# Editing a minibinder against a bacterial acyl-CoA hydrolase

The binder covers a stretch of beta sheet on a bacterial acyl-CoA hydrolase, along with the neighbouring loops and the edge of a helix. This surface mixes aromatic and aliphatic side chains with charged ones. The binder, a helical protein of 76 residues, meets it mainly through its second and third helices.

Target sequence: MTEVKGKTANESRVFKTSRVFPTDLNDHNTLFGGKILAEMDMVASISASRHSRKECVTASMDWVDFLHPVRSSDCVSYESFVIWTGRTSMEVFVKVVAEDLISGEKRIAATSFVTFVALSKENNPVPVPRVTCRTASYT

Starting binder sequence: QRFEEAEKKLFELLKKFGLAQEIRVVRKFLKRFKKRNMDEEVFVEVIELLFNSEDGTVDDEEFKEIAEAIIEILEQ

Predicted starting complex, target first:
Amino acid sequence: MTEVKGKTANESRVFKTSRVFPTDLNDHNTLFGGKILAEMDMVASISASRHSRKECVTASMDWVDFLHPVRSSDCVSYESFVIWTGRTSMEVFVKVVAEDLISGEKRIAATSFVTFVALSKENNPVPVPRVTCRTASYT
Amino acid sequence: QRFEEAEKKLFELLKKFGLAQEIRVVRKFLKRFKKRNMDEEVFVEVIELLFNSEDGTVDDEEFKEIAEAIIEILEQ
């Protein structure tokens, strides 16, 4: 009886929206890439914990694309969810959307895949639920 | 060749529905599907989340066409 009930990707979805603050801008008046990376890791870690119900550690951040700059006039949104699991690991997709608050134009500013490992209280890797579709129990 | 034709069809649908920016991301998801040997139904649902965030960028009929094109690729 070691099987863990599966969860859908939507069950781990995290959404965070914020303004761009002056202290987070670089000399070119765009949001620091390092700030974006930190926020991506933070929201992804919440997705990992929602999926596993465990403390998680970041193992890697992969395929980070910075596709468009984020400017002071933008609202920035981060969305993440678990897309795949190994035995103790979770792969979390993160999408960053910049919205020009005046025009309403939206664009994908960054994406990444972040890998987490679920840990017990003793800091040992532990199994995580598989990712299933919402009709898995039906079919 | 058949893979290329199916992929071209998918990308043309994405452009048609105003999702040209998502092509690069979808390509990454397709590579992840193959690498991870994901279940097709799970993969389609994961892709659905990519397009149907809180913003509601794709309606159900548009996604149905996209999903059919994705399944055609996956069954190559």
């Amino acid at each position: 009886m070691t099987e863990v009930k599966g969860k859908t990707a939507n069950e781990s979805r995290v959404f965070k929206t914020s303004r761009v603050f002056p202290t987070d801008l670089n000399d070119h008046n765009t949001l620091f890439g390092g700030k974006i990376l930190a926020e991506m890791d933070m929201v992804a870690s919440i997705s990992a914990s929602r999926h596993s119900r465990k403390e998680c550690v970041t193992a890697s951040m992969d395929w980070v694309d910075f596709l468009h700059p984020v400017r002071s006039s933008d609202c920035v949104s981060y969305e993440s969810f678990v897309i795949w699991t190994g035995r103790t690991s979770m792969e979390v997709f993160v999408k960053v959307v910049a919205e020009d608050l005046i025009s309403g134009e939206k664009r994908i500013a960054a994406t990444s895949f972040v890998t987490f490992v679920a840990l017990s209280k003793e800091n040992n890797p532990v199994p995580v639920p598989r990712v299933t579709c919402r009709t898995a129990s039906y079919t | 060749q058949r893979f290329e034709e199916a992929e071209k069809k998918l990308f043309e649908l994405l452009k048609k529905f105003g999702l040209a920016q998502e092509i690069r991301v979808v390509r990454k998801f397709l590579k992840r599907f193959k690498k991870r040997n994901m279940d097709e139904e799970v993969f389609v649902e994961v892709i659905e989340l990519l397009f149907n965030s809180e913003d509601g960028t794709v309606d159900d009929e548009e996604f149905k066409e996209i999903a059919e094109a994705i399944i055609e690729i996956l069954e190559q």

On helix 2, the binder's Val25 and Phe29 lie against the target's Phe93, and Phe29 also reaches its Ile83 and Phe113. The binder's Arg24 and Lys28 pair with the target's Asp65, and its Arg32 and Arg36 with the target's Glu91. Helix 3 covers the target's Phe81, Ile83 and the loop from Val131 to Arg134.

All structures and outcomes here are computed predictions, untested by experiment. Each mutant is compared with the parent sequence, meaning the best design up to that point.

1. The binder's Val46, on helix 3, rests against the target's Ile83. After Val46 to Gln, is the binder predicted to bind more or less avidly? More avidly, it seems. Glutamine keeps the contact with Ile83 and adds a hydrogen bond to its backbone, so the gain may come from satisfying a polar group that valine cannot. Gln46 joins the parent sequence.

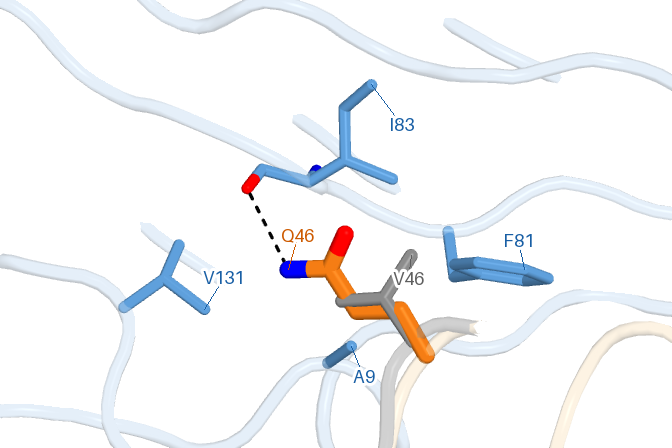
Val46 to Gln, with the old side chain in gray, the new one in orange, and the target's Ala9, Phe81, Ile83 and Val131 in blue. These views use one predicted model apiece and draw its polar contacts as dashes; the text follows the consensus of the predictions, so the two can differ.

2. Glu45, on the binder's helix 3, touches the target's Cys133 and holds its Arg134 by a salt bridge and a hydrogen bond to the backbone. What is the expected affinity change for Glu45 to Asp? None to speak of. Aspartate loses the hydrogen bond but keeps the salt bridge, which suggests that a shorter acid is enough. The parent sequence keeps Glu45.

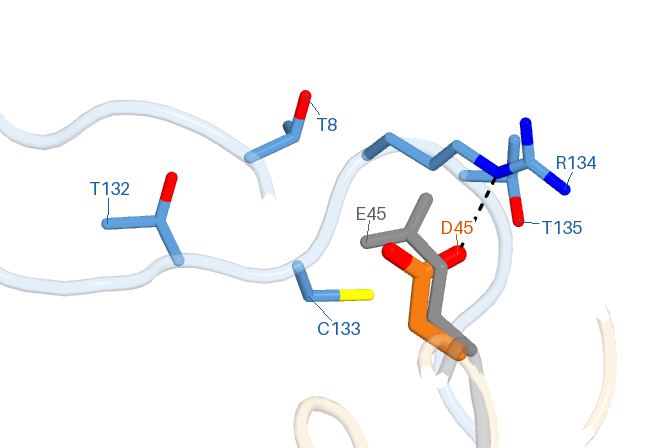
Glu45 to Asp, beside the target's Cys133 and Arg134.

3. The binder's Val42, also on helix 3, sits against the target's Thr132 and Cys133. May I ask whether Val42 to Trp is bad news for predicted binding? Yes, very bad news. Tryptophan instead contacts the target's Ile83 and Val131, with a hydrogen bond to the Val131 backbone. The large ring probably disturbs the fit between helix and loop, and Val42 stays.

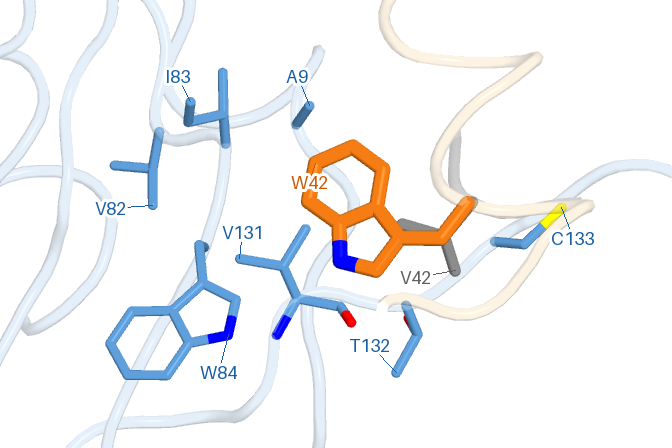
Val42 to Trp, among the target's Ile83, Val131, Thr132 and Cys133.

4. The binder's Glu41, on helix 3, only grazes the target's Cys133, Thr135 and Ala136, while its loop residue Glu54 leans on the target's Phe15. After Glu41 to Asn together with Glu54 to Ser, is modelled binding tighter or looser? Tighter, it seems. Asn41 hydrogen bonds to the backbone of the target's Ala136 and Tyr138 and lies against Tyr138, which the binder's Glu45 and Ile71 now touch too. Ser54 just brushes the target's Lys95. The new contacts or the loss of negative charge could be responsible, and neither edit can take the credit alone. Both are carried forward.

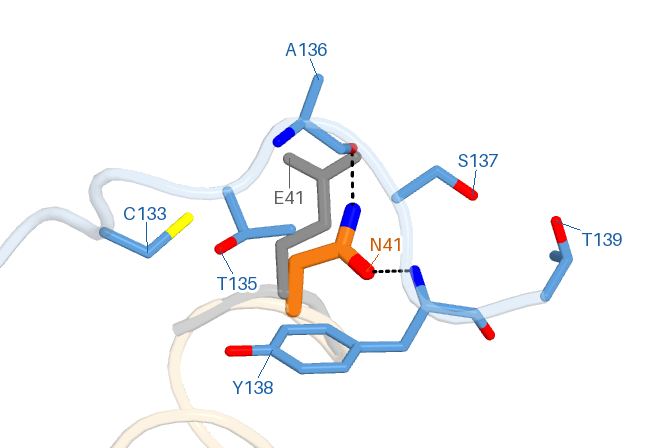
Glu41 to Asn, near the target's Cys133, Thr135, Ala136 and Tyr138.

5. In this updated parent sequence, Val42 still meets the target's Thr132 and Cys133. What affinity change is expected from Val42 to Trp now? A large decrease. Tryptophan keeps both contacts and adds the target's Ile83 and Val131, but the binder's Gln46 loses its hydrogen bond to Ile83. Crowding again seems likely: a side chain can touch more of the target while costing its neighbours their hold. The edit is dropped.

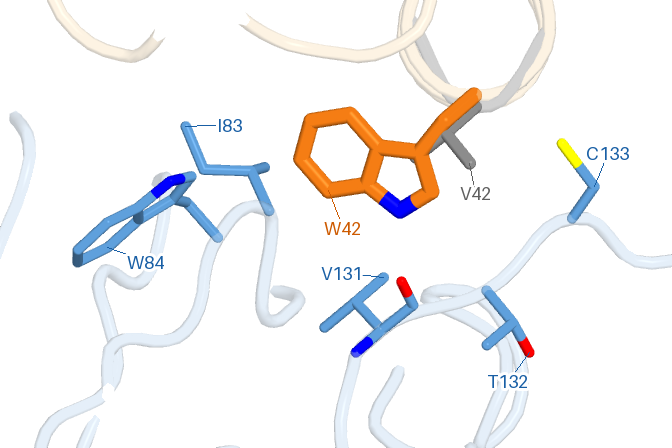
Val42 to Trp, with the target's Ile83, Trp84 and Val131 to Cys133.

6. Val25, on the binder's helix 2, presses on the target's Phe93. Is Val25 to Phe bad news for computed binding? Yes, and by a wide margin. The ring reaches the target's Phe93, Lys95, Ile108 and Thr111, but farther along the helix Lys28 loses a hydrogen bond to Thr111, and Lys31 and Arg32 leave the target's Trp63. The added bulk may shift the helix on the sheet. Val25 stays.

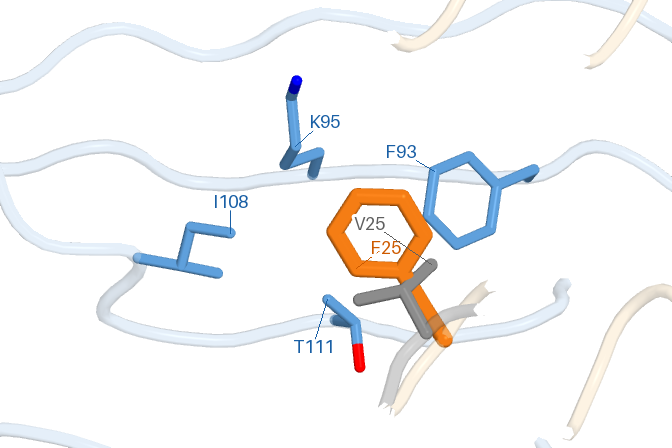
Val25 to Phe, facing the target's Phe93, Lys95, Ile108 and Thr111.

7. The binder's Gln46 touches the target's Ile83 and hydrogen bonds to its backbone. After Gln46 to Tyr, should we expect more or less avid binding? Far less avid, by the prediction. Tyrosine also bonds to that backbone and adds the target's Ala9, Phe81 and Val131, yet the binder's Asn41 and Glu45 no longer rest on the target's Tyr138. The ring may be too large for helix 3 to sit as before. Gln46 is retained.

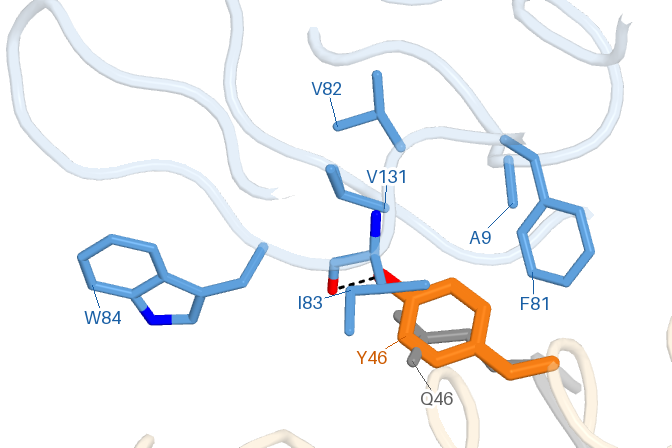
Gln46 to Tyr, among the target's Ala9, Phe81, Ile83 and Val131.

8. The binder's Val42 offers a small nonpolar surface to the target's Thr132 and Cys133. What is the expected affinity change for Val42 to Gln? A decrease. Glutamine trades those contacts for the target's Val131 and a hydrogen bond to its Ile83 backbone. That bond apparently does not make up for valine's compact fit, and the parent sequence is unchanged.

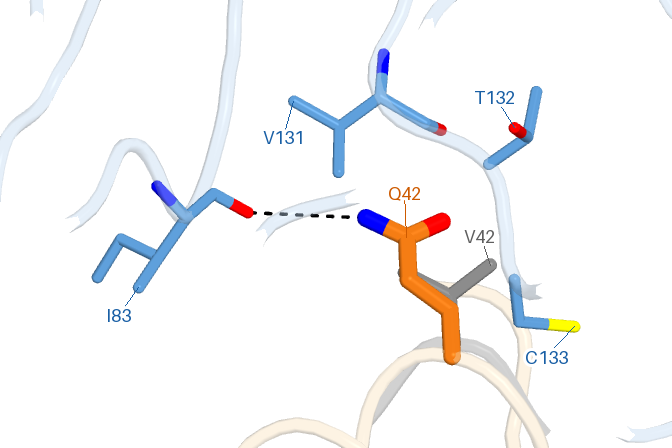
Val42 to Gln, beside the target's Ile83, Val131, Thr132 and Cys133.

9. While the binder's Val42 lies on that same target loop, its Lys64, on helix 4, has no lasting contact with the target. Would Val42 to Thr with Lys64 to Thr be bad news for predicted binding? Yes, it would. Thr42 only skims the target's Val131, Thr132 and Cys133, and Thr64 finds no partner. Threonine is about valine's size, so its hydroxyl may suit this spot less than a methyl does, although an effect from position 64 cannot be excluded. Neither edit is kept.

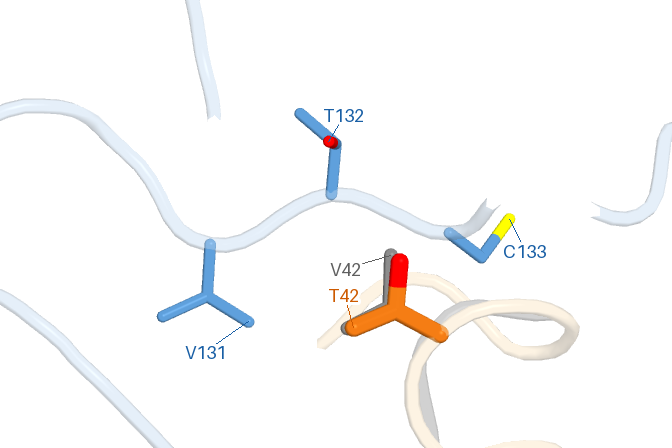
Val42 to Thr, with the target's Val131, Thr132 and Cys133.

10. The binder's Asn41 hydrogen bonds to the target's backbone at Ala136 and Tyr138. After Asn41 to Ser, does the modelled binder hold on more or less avidly? Apparently neither. Serine loses those bonds and makes only faint contact with the target's Cys133, Thr135 and Ala136. The bonds therefore look dispensable, which weakens them as an explanation for the gain in mutant 4. Asn41 remains.

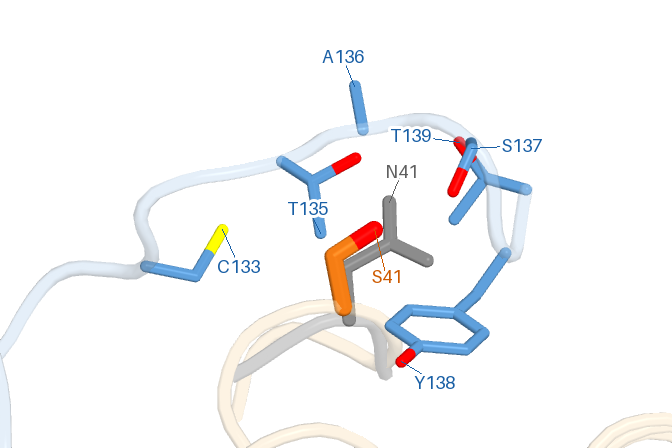
Asn41 to Ser, near the target's Cys133, Thr135, Ala136 and Tyr138.

11. Ser54, in a binder loop, lightly touches the target's Lys95. What change in affinity is predicted for Ser54 to His? Hardly any. Histidine makes a similarly glancing contact with the target's Arg13, so neither residue seems to contribute much here. Ser54 stays.

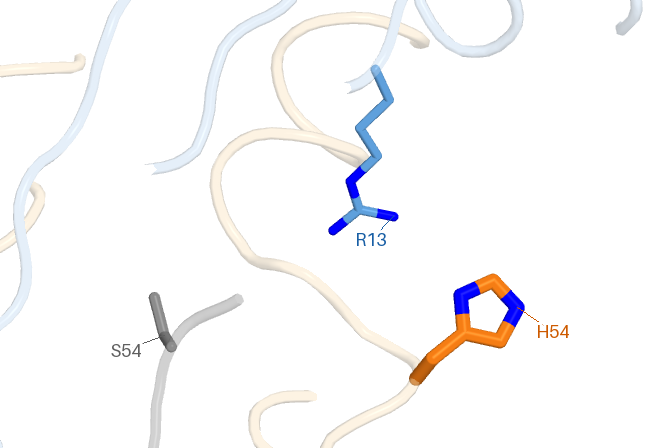
Ser54 to His near the target's Arg13, with the old binder laid onto the new pose.

12. Arg32, on the binder's helix 2, lies along the target's Trp63, Ile83 and Phe113 and forms a salt bridge with its Glu91. May I ask whether Arg32 to Trp is bad news for modelled binding? Yes, very much so. Tryptophan touches the same residues, adds the target's Trp84 and hydrogen bonds to Glu91, but it cannot pair charges. The binder's Phe29 also loses contact with Ile83. Lost charge, added bulk or both may explain the drop, and Arg32 is kept.

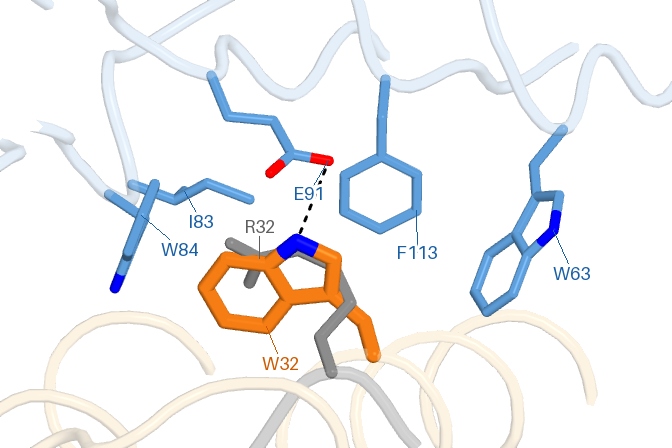
Arg32 to Trp, among the target's Trp63, Ile83, Trp84, Glu91 and Phe113.

13. The binder's Gln21, on helix 2, hydrogen bonds to the target's backbone at Lys106 and Ile108. Its Leu49, on helix 3, nestles among the target's Ala9, Asn10, Arg13 and Phe81. After Gln21 to Leu and Leu49 to Arg, is predicted binding stronger or weaker? Much weaker, it seems. The Leu21 side chain cannot hydrogen bond and scarcely reaches Ile108. Arg49 keeps Phe81 and bonds to Asn10 but loses Ala9 and Arg13, whose like charge may repel it. Either edit could account for the loss, and both are discarded.

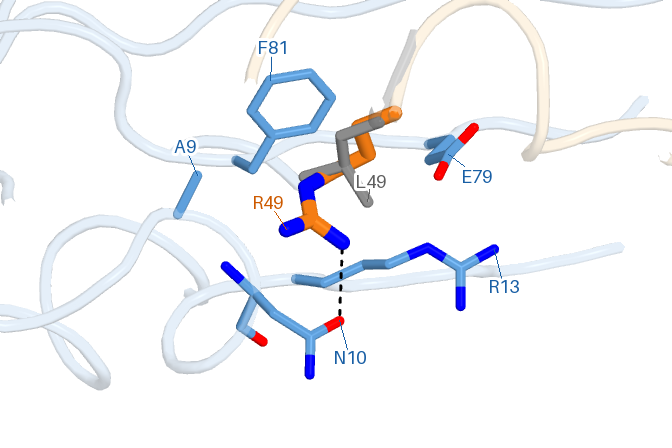
Leu49 to Arg, with the target's Ala9, Asn10, Arg13, Glu79 and Phe81.

14. Lys31, on the binder's helix 2, rests on the target's Trp63. What is the expected affinity change for Lys31 to Arg? None of note. Arginine rests on the same ring, and either long, positively charged side chain presumably serves. The parent sequence keeps Lys31.

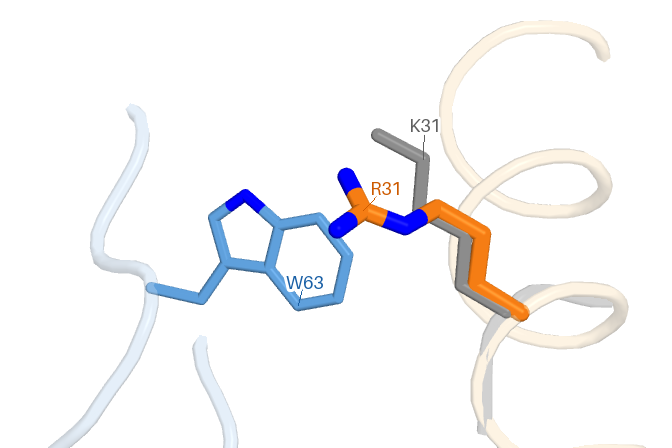
Lys31 to Arg, beside the target's Trp63.

15. The binder's Gln46 reaches the backbone of the target's Ile83 with its amide. Is Gln46 to Asn bad news for computed binding? No, neither good nor bad. Asparagine preserves both the hydrogen bond and the contact with Ile83. Set beside valine and tyrosine, this suggests that the position favors a hydrogen bond from a side chain of modest size. Gln46 stays.

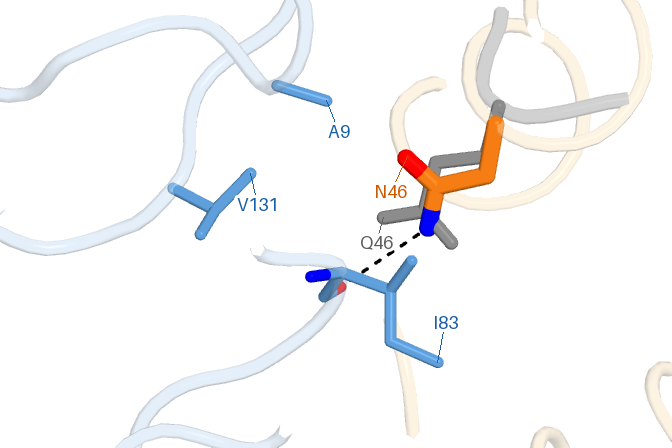
Gln46 to Asn, near the target's Ala9, Ile83 and Val131.

16. Ile71, on the binder's helix 4, touches the target's Tyr138. After Ile71 to Leu, is the binder expected to bind more or less avidly? Binding looks unchanged. Leucine meets Tyr138 too, probably offering much the same nonpolar surface as its isomer. Ile71 is retained.

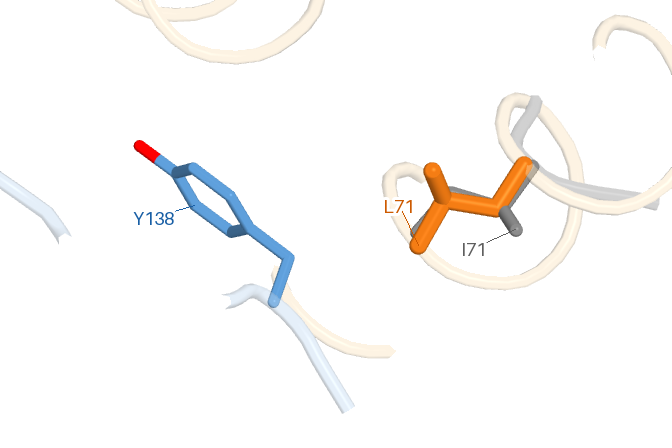
Ile71 to Leu, with the target's Tyr138.

17. Arg36, on the binder's helix 2, lies against the target's Trp84 and forms a salt bridge with its Glu91. What affinity change is predicted for Arg36 to Tyr? An increase. Tyrosine contacts both residues and hydrogen bonds to Glu91. Its ring may suit Trp84 better, while the binder's Arg32 still supplies a charge for Glu91 and gains a salt bridge to the target's Asp62. The binder's Phe29 also reaches the target's Phe81, although its Lys28 lets go of the target's Trp63 and Thr111. Tyr36 enters the parent sequence.

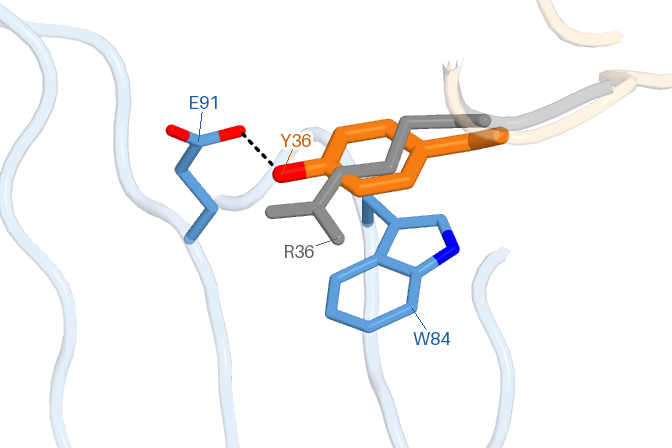
Arg36 to Tyr, beside the target's Trp84 and Glu91.

18. The binder's Arg32 now pairs with the target's Asp62 and Glu91 and touches its Phe113. Would Arg32 to Lys be bad news for predicted binding? No, it makes little difference. Lysine loses Asp62 but keeps the Glu91 salt bridge and lies along the target's Trp63, Ile83 and Phe113. Given the tryptophan result, a flexible positive side chain that reaches Glu91 seems to be what matters. Arg32 remains.

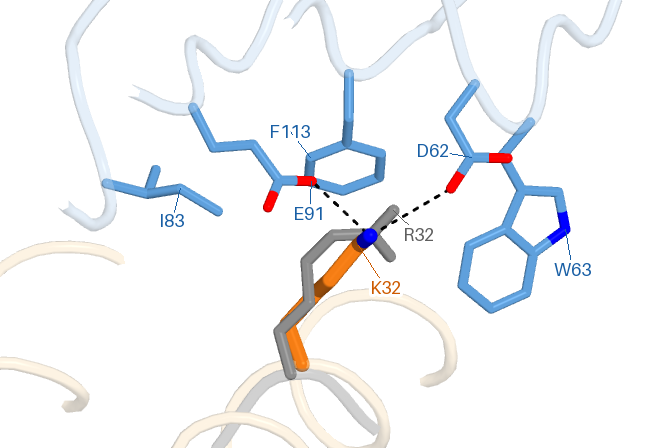
Arg32 to Lys, among the target's Asp62, Trp63, Ile83, Glu91 and Phe113.

The best design overall is mutant 17, which carries Arg36 to Tyr, Glu41 to Asn, Val46 to Gln and Glu54 to Ser. It is predicted to bind far better than the starting design, and its interface is modelled with confidence.

Final binder sequence: QRFEEAEKKLFELLKKFGLAQEIRVVRKFLKRFKKYNMDENVFVEQIELLFNSSDGTVDDEEFKEIAEAIIEILEQ

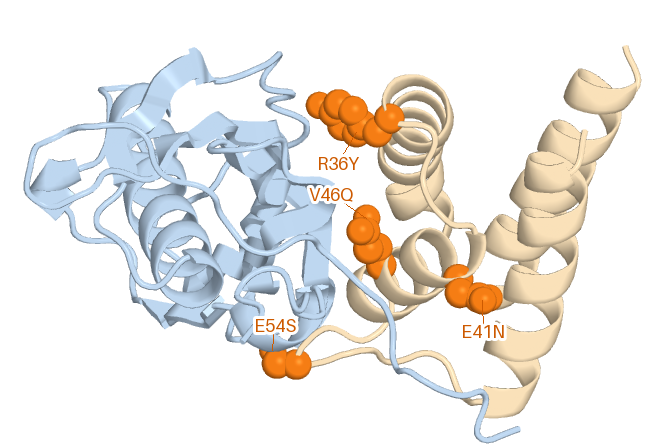
The whole final complex, with the target in pale blue, the binder in pale orange and the side chains that differ from the start as orange spheres.

On the binder's helix 2, the predictions favor a small nonpolar residue at position 25 against the target's Phe93, arginine or lysine at 32 for its Glu91, and tyrosine at 36 beside its Trp84. The binder's Phe29 covers the sheet's hydrophobic patch, and its Arg24 and Lys28 pair with the target's Asp65, though no mutant tests these three.

On helix 3, they favor valine at 42 and an amide, glutamine or asparagine, at 46 for the backbone of the target's Ile83. The binder's Gln21 and Leu49 look worth keeping, although they are tested only together. Its positions 31, 45 and 71 accept similar residues, while 41 also accepts serine and 54 histidine.

The main thing to avoid, by these predictions, is a large aromatic side chain at binder position 25, 32, 42 or 46, followed by a polar one at 42. Each of those rings adds contacts of its own while others disappear elsewhere, so a new contact should be judged by what happens to the whole interface.